Scientist: The target is an HD domain-containing protein from unclassified Eubacteriales, possibly just one domain of it.

Its sequence is: MKNDIIQKIYILVEEECKSEHNIFGYDAWDYHILSVVKNSKIMAEKLNADKEIVEIAALLHDYAGIKNKDWYEEHHIYGANEADIILTELYYPREKIELVKKCIFSHRGSVVYDKLTNEEKCVTDADAMAHIDQVLSLLKLAYGLKGMGVNEGAKFVKAKLERSFNKMSKEAQEIMKEKYELAQKILK

The starting minibinder, 65 residues long, is: METVELDPDSPEGKRILGIVYQMMDDDDRKNPEAQALMIELLRAGGYDIDFDERGRFKSFRILNQ

Co-folded model of the target and the binder:
Amino acid sequence: MKNDIIQKIYILVEEECKSEHNIFGYDAWDYHILSVVKNSKIMAEKLNADKEIVEIAALLHDYAGIKNKDWYEEHHIYGANEADIILTELYYPREKIELVKKCIFSHRGSVVYDKLTNEEKCVTDADAMAHIDQVLSLLKLAYGLKGMGVNEGAKFVKAKLERSFNKMSKEAQEIMKEKYELAQKILK
Amino acid sequence: METVELDPDSPEGKRILGIVYQMMDDDDRKNPEAQALMIELLRAGGYDIDFDERGRFKSFRILNQ
């Protein structure tokens, strides 16, 4: 029963990522959402958080922006509302729905990290951690601009990874440090 | 240099928006240094963009050669 609801959410989110209105393309699924899910579960073990809440929140955290590009600027608000609709229709318990909505609302730094629940900390850290995992997709995005010079793309991605690494918690930094340092050396 | 307005709802505009949103998180879009790097990146790729103080986009333009 629990696996059934999570499986339904996986299918729902991947199908939305395949749609023509998704301006991020299928890479949002392959490289971003799945990376955030993976890292959120790692952080849930580290922080002794509810893995089910964290996994569902990670799956849904960008859903609103994928569904409608005009919602992206406030996708933490629209995302919480969309999660409510989806989880209510799947008969998920109201108390757990509210926890998932909090994770989605706060994942973009709208609340001070130290005031977050452990579940919220997991998703917030996982979003930043995913950027380190996404080094190749970030480079692909930069070099997808025709005429882009090698140095300009590398410079941007190097700076982006540095900002993402520096805003992680200490626990998340420990996990990502080796990959981050290797990426920084390669990006010069 | 001649410029042409880029409709954000056009296929090309959607592609550029998708690139920008995937490469800049909410903190980046409010960060003047990150904004400057994105403007530099887009100009090298043939585009121009303006940000407001909240990190929202004011305009998109194609830089013609």

What is the site like?

Colleague: It is largely helical, with a hydrophobic patch around target Leu141, Leu145 and Phe156. Nearby lie the basic Lys160, Arg163 and Lys167, and loops bearing Ile23, Phe24, Glu73 and Glu74. All structures and outcomes here are computed predictions about the interface, not measurements.

Scientist: What does G45F do, in the binder's third helix?

Colleague: It gives a large predicted loss. Gly45 only grazes target Leu145, Lys146 and Met148, and the mutant has no reliable placement. There may be too little room for a ring.

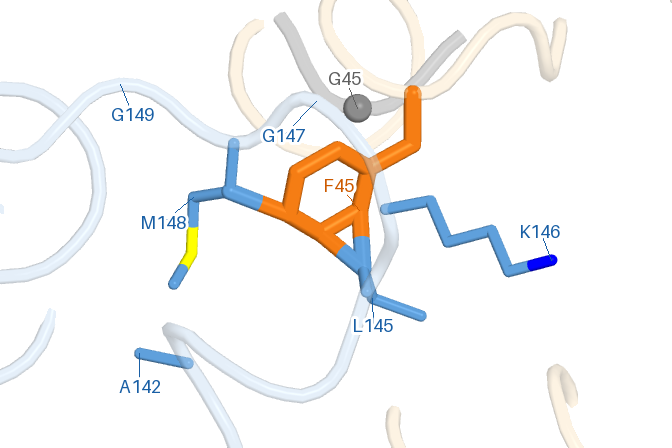
G45F near target Leu145, Lys146 and Met148, with the old side chain gray, the new one orange and target residues blue. The close-ups each come from a single predicted structure, whose polar contacts are dashed; a bond that most other predictions lack is treated as absent in the text.

Scientist: And P8F/G45S?

Colleague: That ranks higher and becomes the template, the design that further substitutions build on. Ser45 hydrogen-bonds to the backbone of target Lys146, while loop position 8 only brushes target Lys69 either way. Binder Ala44 and Tyr47 lose some packing. The new bond plausibly helps, but the two substitutions aren't separated.

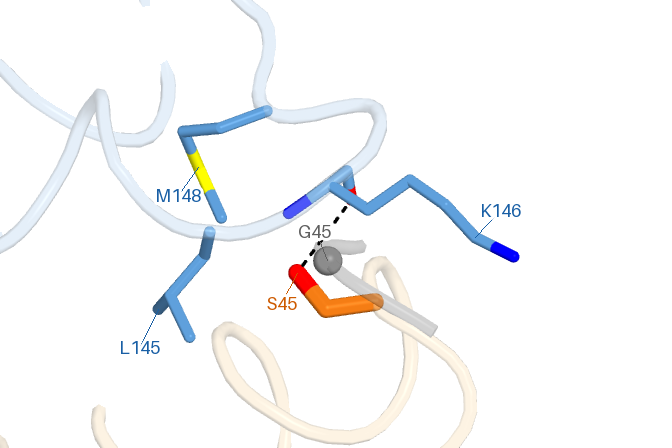
G45S beside target Leu145, Lys146 and Met148.

Scientist: What about D9W/E40Q?

Colleague: It is predicted to be strongly deleterious, with no dependable pose. The binder's loop residue Asp9 forms a salt bridge with target Lys69, whereas Glu40, in the third helix, hardly reaches target Lys155. Losing the bridge may matter, though either change could be responsible.

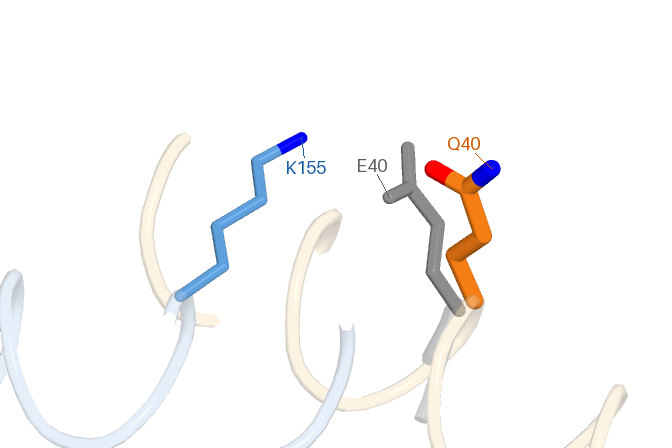
E40Q laid onto the template's pose, near target Lys155.

Scientist: How does M23L/E40I fare?

Colleague: It ranks far lower. Met23, in the first helix, rests against target Leu141, Ala142 and Phe156. Branched leucine may fit there less well than flexible methionine, but the mutant's placement is uncertain and binder Glu40 changes too.

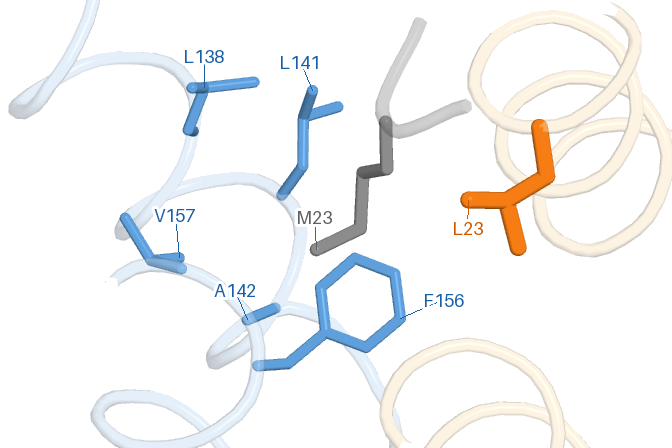
M23L overlaid on the template's pose, among target Leu141, Ala142 and Phe156.

Scientist: What happens with S45N?

Colleague: The result is a predicted loss. Asn45 keeps the hydrogen bond to target Lys146 and adds contact with Leu145. Elsewhere, binder Asp28 gains packing against target Lys160, while binder Leu37 loses it against target Lys155. These contacts don't clearly explain the drop.

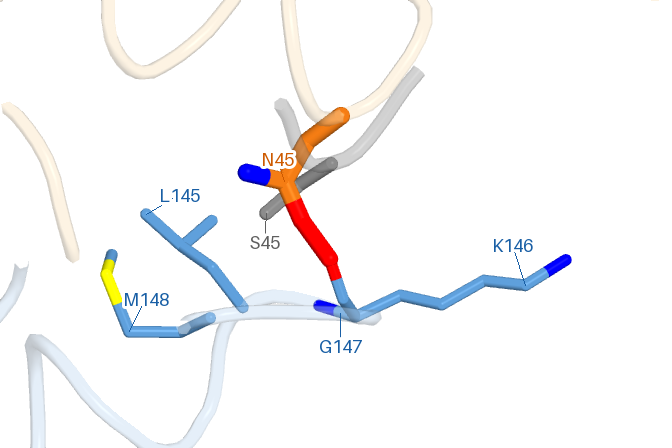
S45N with target Leu145, Lys146 and Met148.

Scientist: And R56K, in a binder loop?

Colleague: It ranks lower. Arg56 lies against target Glu73 and forms salt bridges with both Glu73 and Glu74, while lysine keeps only the Glu74 bridge. Binder Tyr21 and Asp25 also lose some packing. Arginine's broad guanidinium group probably spans neighboring acids better than a single amine.

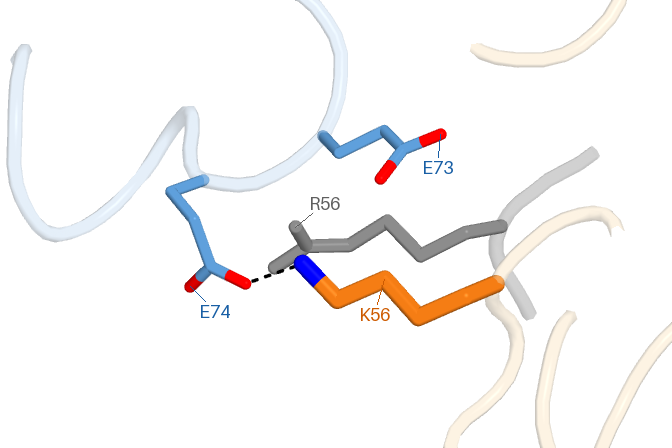
R56K beside target Glu73 and Glu74.

Scientist: What does Q22T/S45I give?

Colleague: The mutant is far less likely to bind, by the model, and has no convincing pose. Gln22, in the first helix, contacts target Phe24 and Leu141, which shorter threonine may not reach. Isoleucine adds bulk at binder position 45 and removes the hydroxyl. Either could hurt.

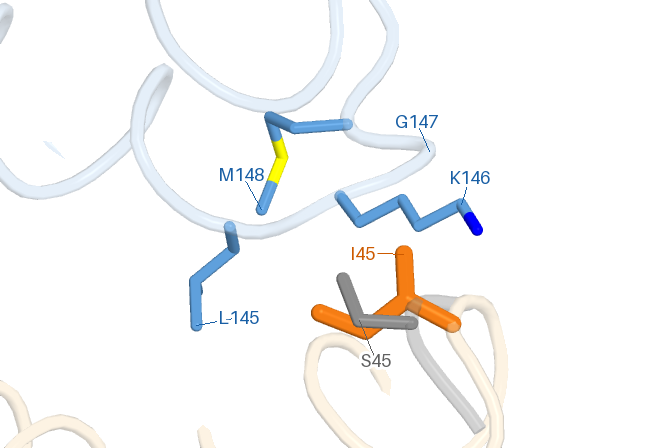
S45I near target Leu145, Lys146 and Met148.

Scientist: How about R29F, in the second helix?

Colleague: It is predicted to destabilize the complex greatly. Arg29 only skims target Tyr72 and Glu73, and the mutant can't be placed with confidence, so the contacts offer little explanation. The charge might matter at longer range or within the binder.

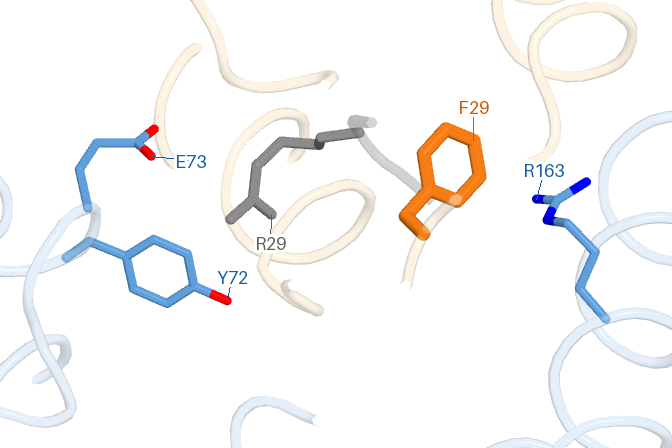
R29F laid onto the template's pose, near target Tyr72, Glu73 and Arg163.

Scientist: And D9P/K14W?

Colleague: That is a large predicted loss, leaving the pose unresolved. Proline removes the acid that pairs with target Lys69 and restricts the binder's loop. Tryptophan replaces a slender first-helix lysine lying against target Ile23 and Lys69. Their effects can't be told apart.

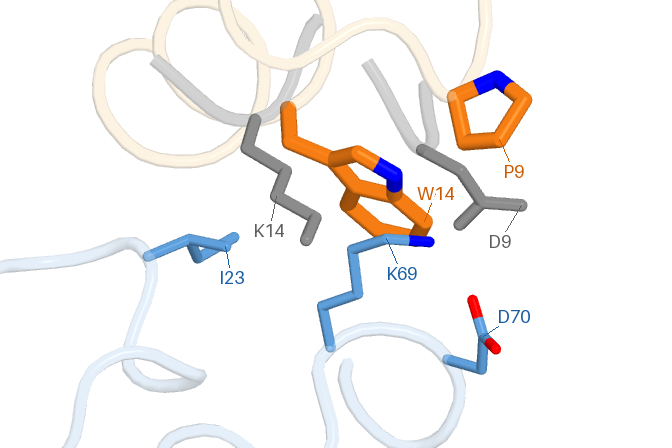
D9P/K14W overlaid on the template's pose, with target Ile23, Lys69 and Asp70.

Scientist: What comes of R29V/S45G?

Colleague: It ranks far lower, without a trustworthy placement. Glycine gives up the serine hydroxyl beside target Lys146, and valine removes binder Arg29's charge while suiting a helix poorly. The starting design has a defined interface with Gly45, so I suspect position 29, though this pair doesn't isolate it.

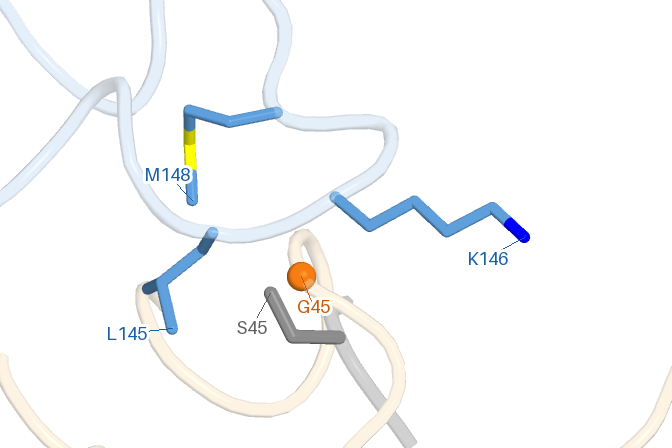
S45G beside target Leu145, Lys146 and Met148.

Scientist: What about D26E/M38A?

Colleague: The pair is predicted to be highly deleterious, and no clear pose emerges. Asp26, in the second helix, sits against target Arg108, and Met38, in the third, against target Phe156. Alanine may leave a hydrophobic gap, or the longer glutamate may misplace its charge.

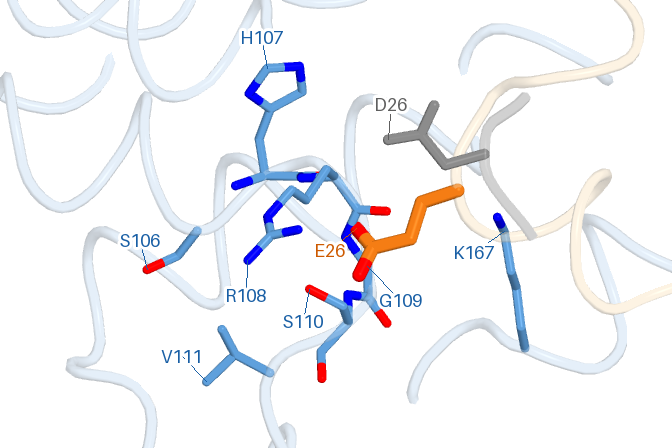
D26E laid onto the template's pose, near target Arg108, Gly109 and Lys167.

Scientist: And A44S, in the third helix?

Colleague: It brings a predicted gain and joins the template. Ala44 scarcely meets target Lys146, whereas Ser44 hydrogen-bonds to target Glu152. The hydroxyl seems to give that carboxylate a partner with little added bulk.

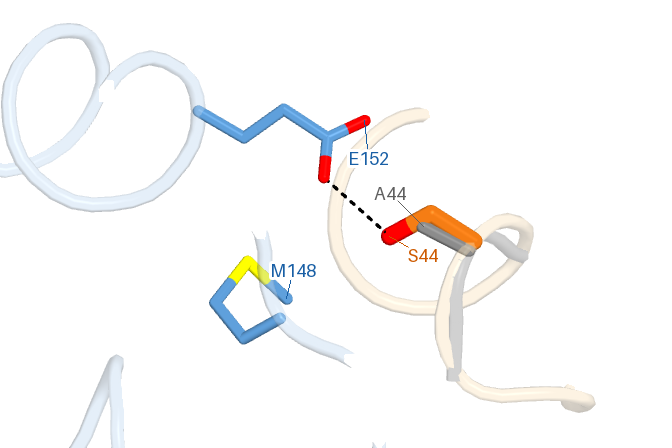
A44S with target Met148 and Glu152.

Scientist: How does G18Y/R56K compare?

Colleague: It ranks far below the template. Gly18, in the first helix, lightly touches target Ile23 and Phe24. Tyrosine packs against both and Leu141, but binder Ile19 loses its own Leu141 contact, so the ring may displace existing packing. Lys56 bridges to target Glu73 instead of Glu74, and since R56K alone ranks lower, tyrosine can't take all the blame.

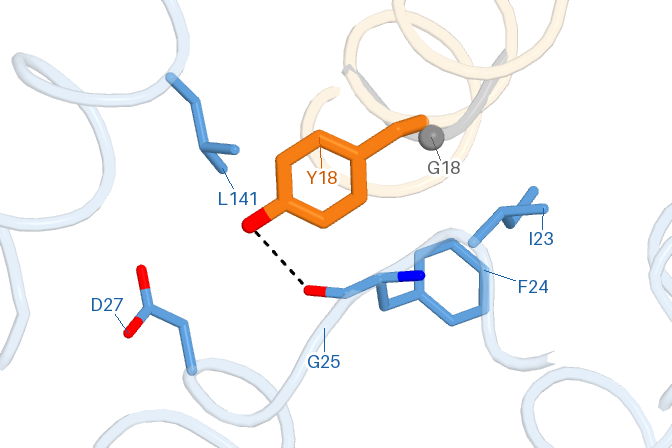
G18Y among target Ile23, Phe24 and Leu141.

Scientist: What does L41F do?

Colleague: By the model, it makes binding much less likely, with no settled pose. Leu41, in the third helix, nestles among target Leu145, Met148, Glu152 and Phe156. A larger, rigid ring probably doesn't fit that space.

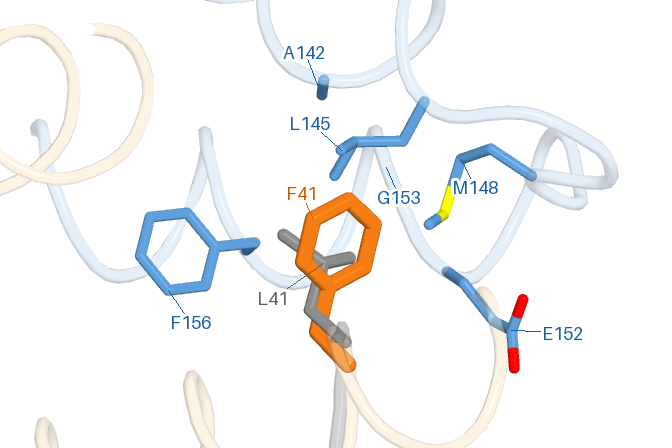
L41F overlaid on the template's pose, among target Leu145, Met148, Glu152 and Phe156.

Scientist: And M24F/L37Q?

Colleague: This pair is predicted to be beneficial, and both carry forward. Leu37, in the third helix, contacts target Lys155 and Phe156. Glutamine keeps the Phe156 contact and hydrogen-bonds to target Arg163, which may suit the border between nonpolar and charged surface. Binder Asp27 also gains packing against target Lys167. Loop position 24 goes from marginal contact to none that persists, but its contribution can't be excluded.

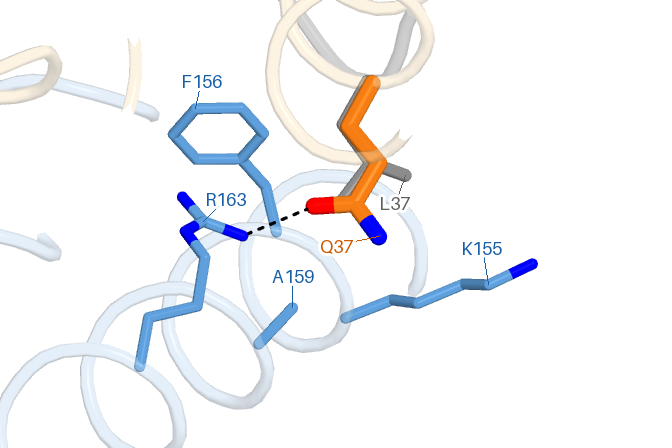
L37Q with target Lys155, Phe156 and Arg163.

Scientist: What happens with M23R?

Colleague: The predicted loss is large, and the mutant lacks a reliable pose. Met23 meets the nonpolar side chains of target Leu141, Ala142 and Phe156, where burying a charge is probably costly.

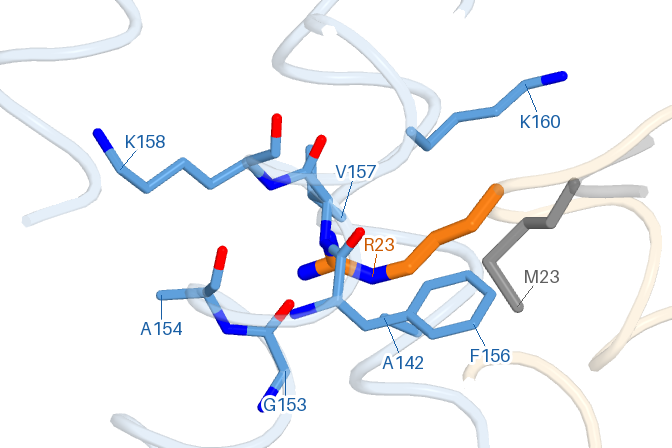
M23R laid onto the template's pose, near target Ala142, Phe156 and Lys160.

Scientist: And with M23W?

Colleague: It also ranks far lower. Tryptophan retains target Leu141 and Phe156, trades Ala142 for Leu138, and gains a backbone hydrogen bond to Lys160. However, binder Met38 loses its packing against target Phe156, as does binder Asp27 against target Lys167. The bulky ring may disturb its neighbors' fit.

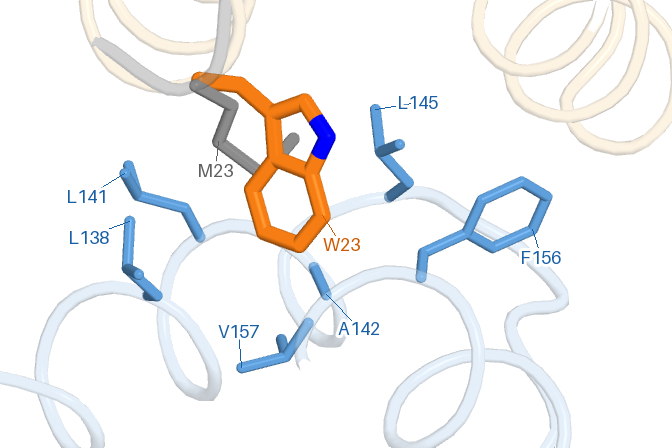
M23W among target Leu138, Leu141, Ala142 and Phe156.

Scientist: What about I16L/G18W, in the first helix?

Colleague: It is predicted to destabilize the complex severely, leaving the placement uncertain. Ile16 just brushes target Leu145, as Gly18 does target Ile23 and Phe24. Crowding by tryptophan would agree with the Tyr18 mutant, but neither ring appears as a lone substitution.

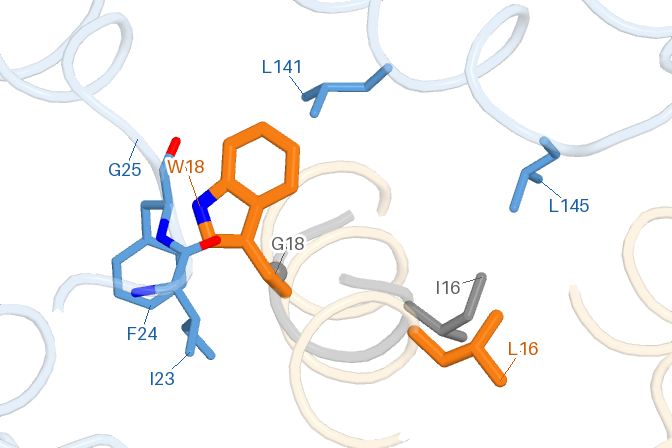
I16L/G18W overlaid on the template's pose, near target Ile23, Phe24 and Leu145.

Scientist: Which design is best overall?

Colleague: The one carrying P8F/M24F/L37Q/A44S/G45S, which ranks far above the start and has a confidently predicted interface.

Its sequence is: METVELDFDSPEGKRILGIVYQMFDDDDRKNPEAQAQMIELLRSSGYDIDFDERGRFKSFRILNQ

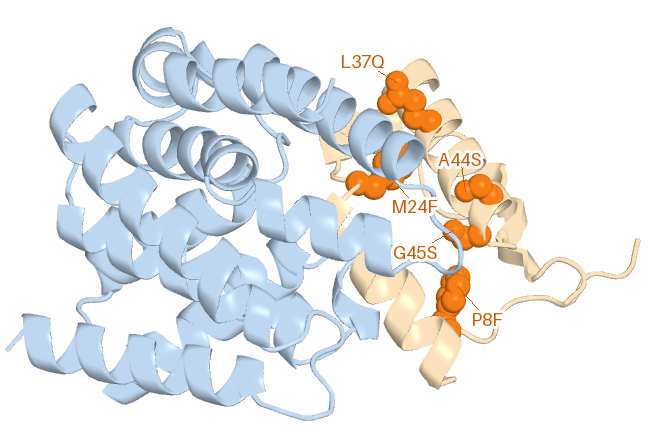
The whole final complex, with the target pale blue, the binder pale orange and side chains that differ from the start as orange spheres.

Scientist: So what does this target want from a binder?

Colleague: The predictions favor a closely fitted hydrophobic center, with binder Ile19, Met23, Met38, Leu41 and Leu42 covering the patch around target Leu141, Leu145 and Phe156. Binder Tyr21 lies against target Ile23, Phe24 and Tyr72. Around these, charges are complementary: binder Asp25 through Asp28 pair with target Arg108, Lys160, Arg163 and Lys167, and binder Asp9 with target Lys69. Arginine is preferred at binder positions 29 and 56, both bridging to target Glu73 in the final design.

At the rim, they favor modest polar side chains: binder Ser44 for target Glu152 and, with less certain individual credit, Ser45 for the target's Lys146 backbone and Gln37 for its Arg163. They disfavor charge or extra bulk at binder position 23, and aromatic rings at 29, 41, 45 and probably 18. A new contact is no assurance of a predicted gain, especially when neighboring residues lose theirs.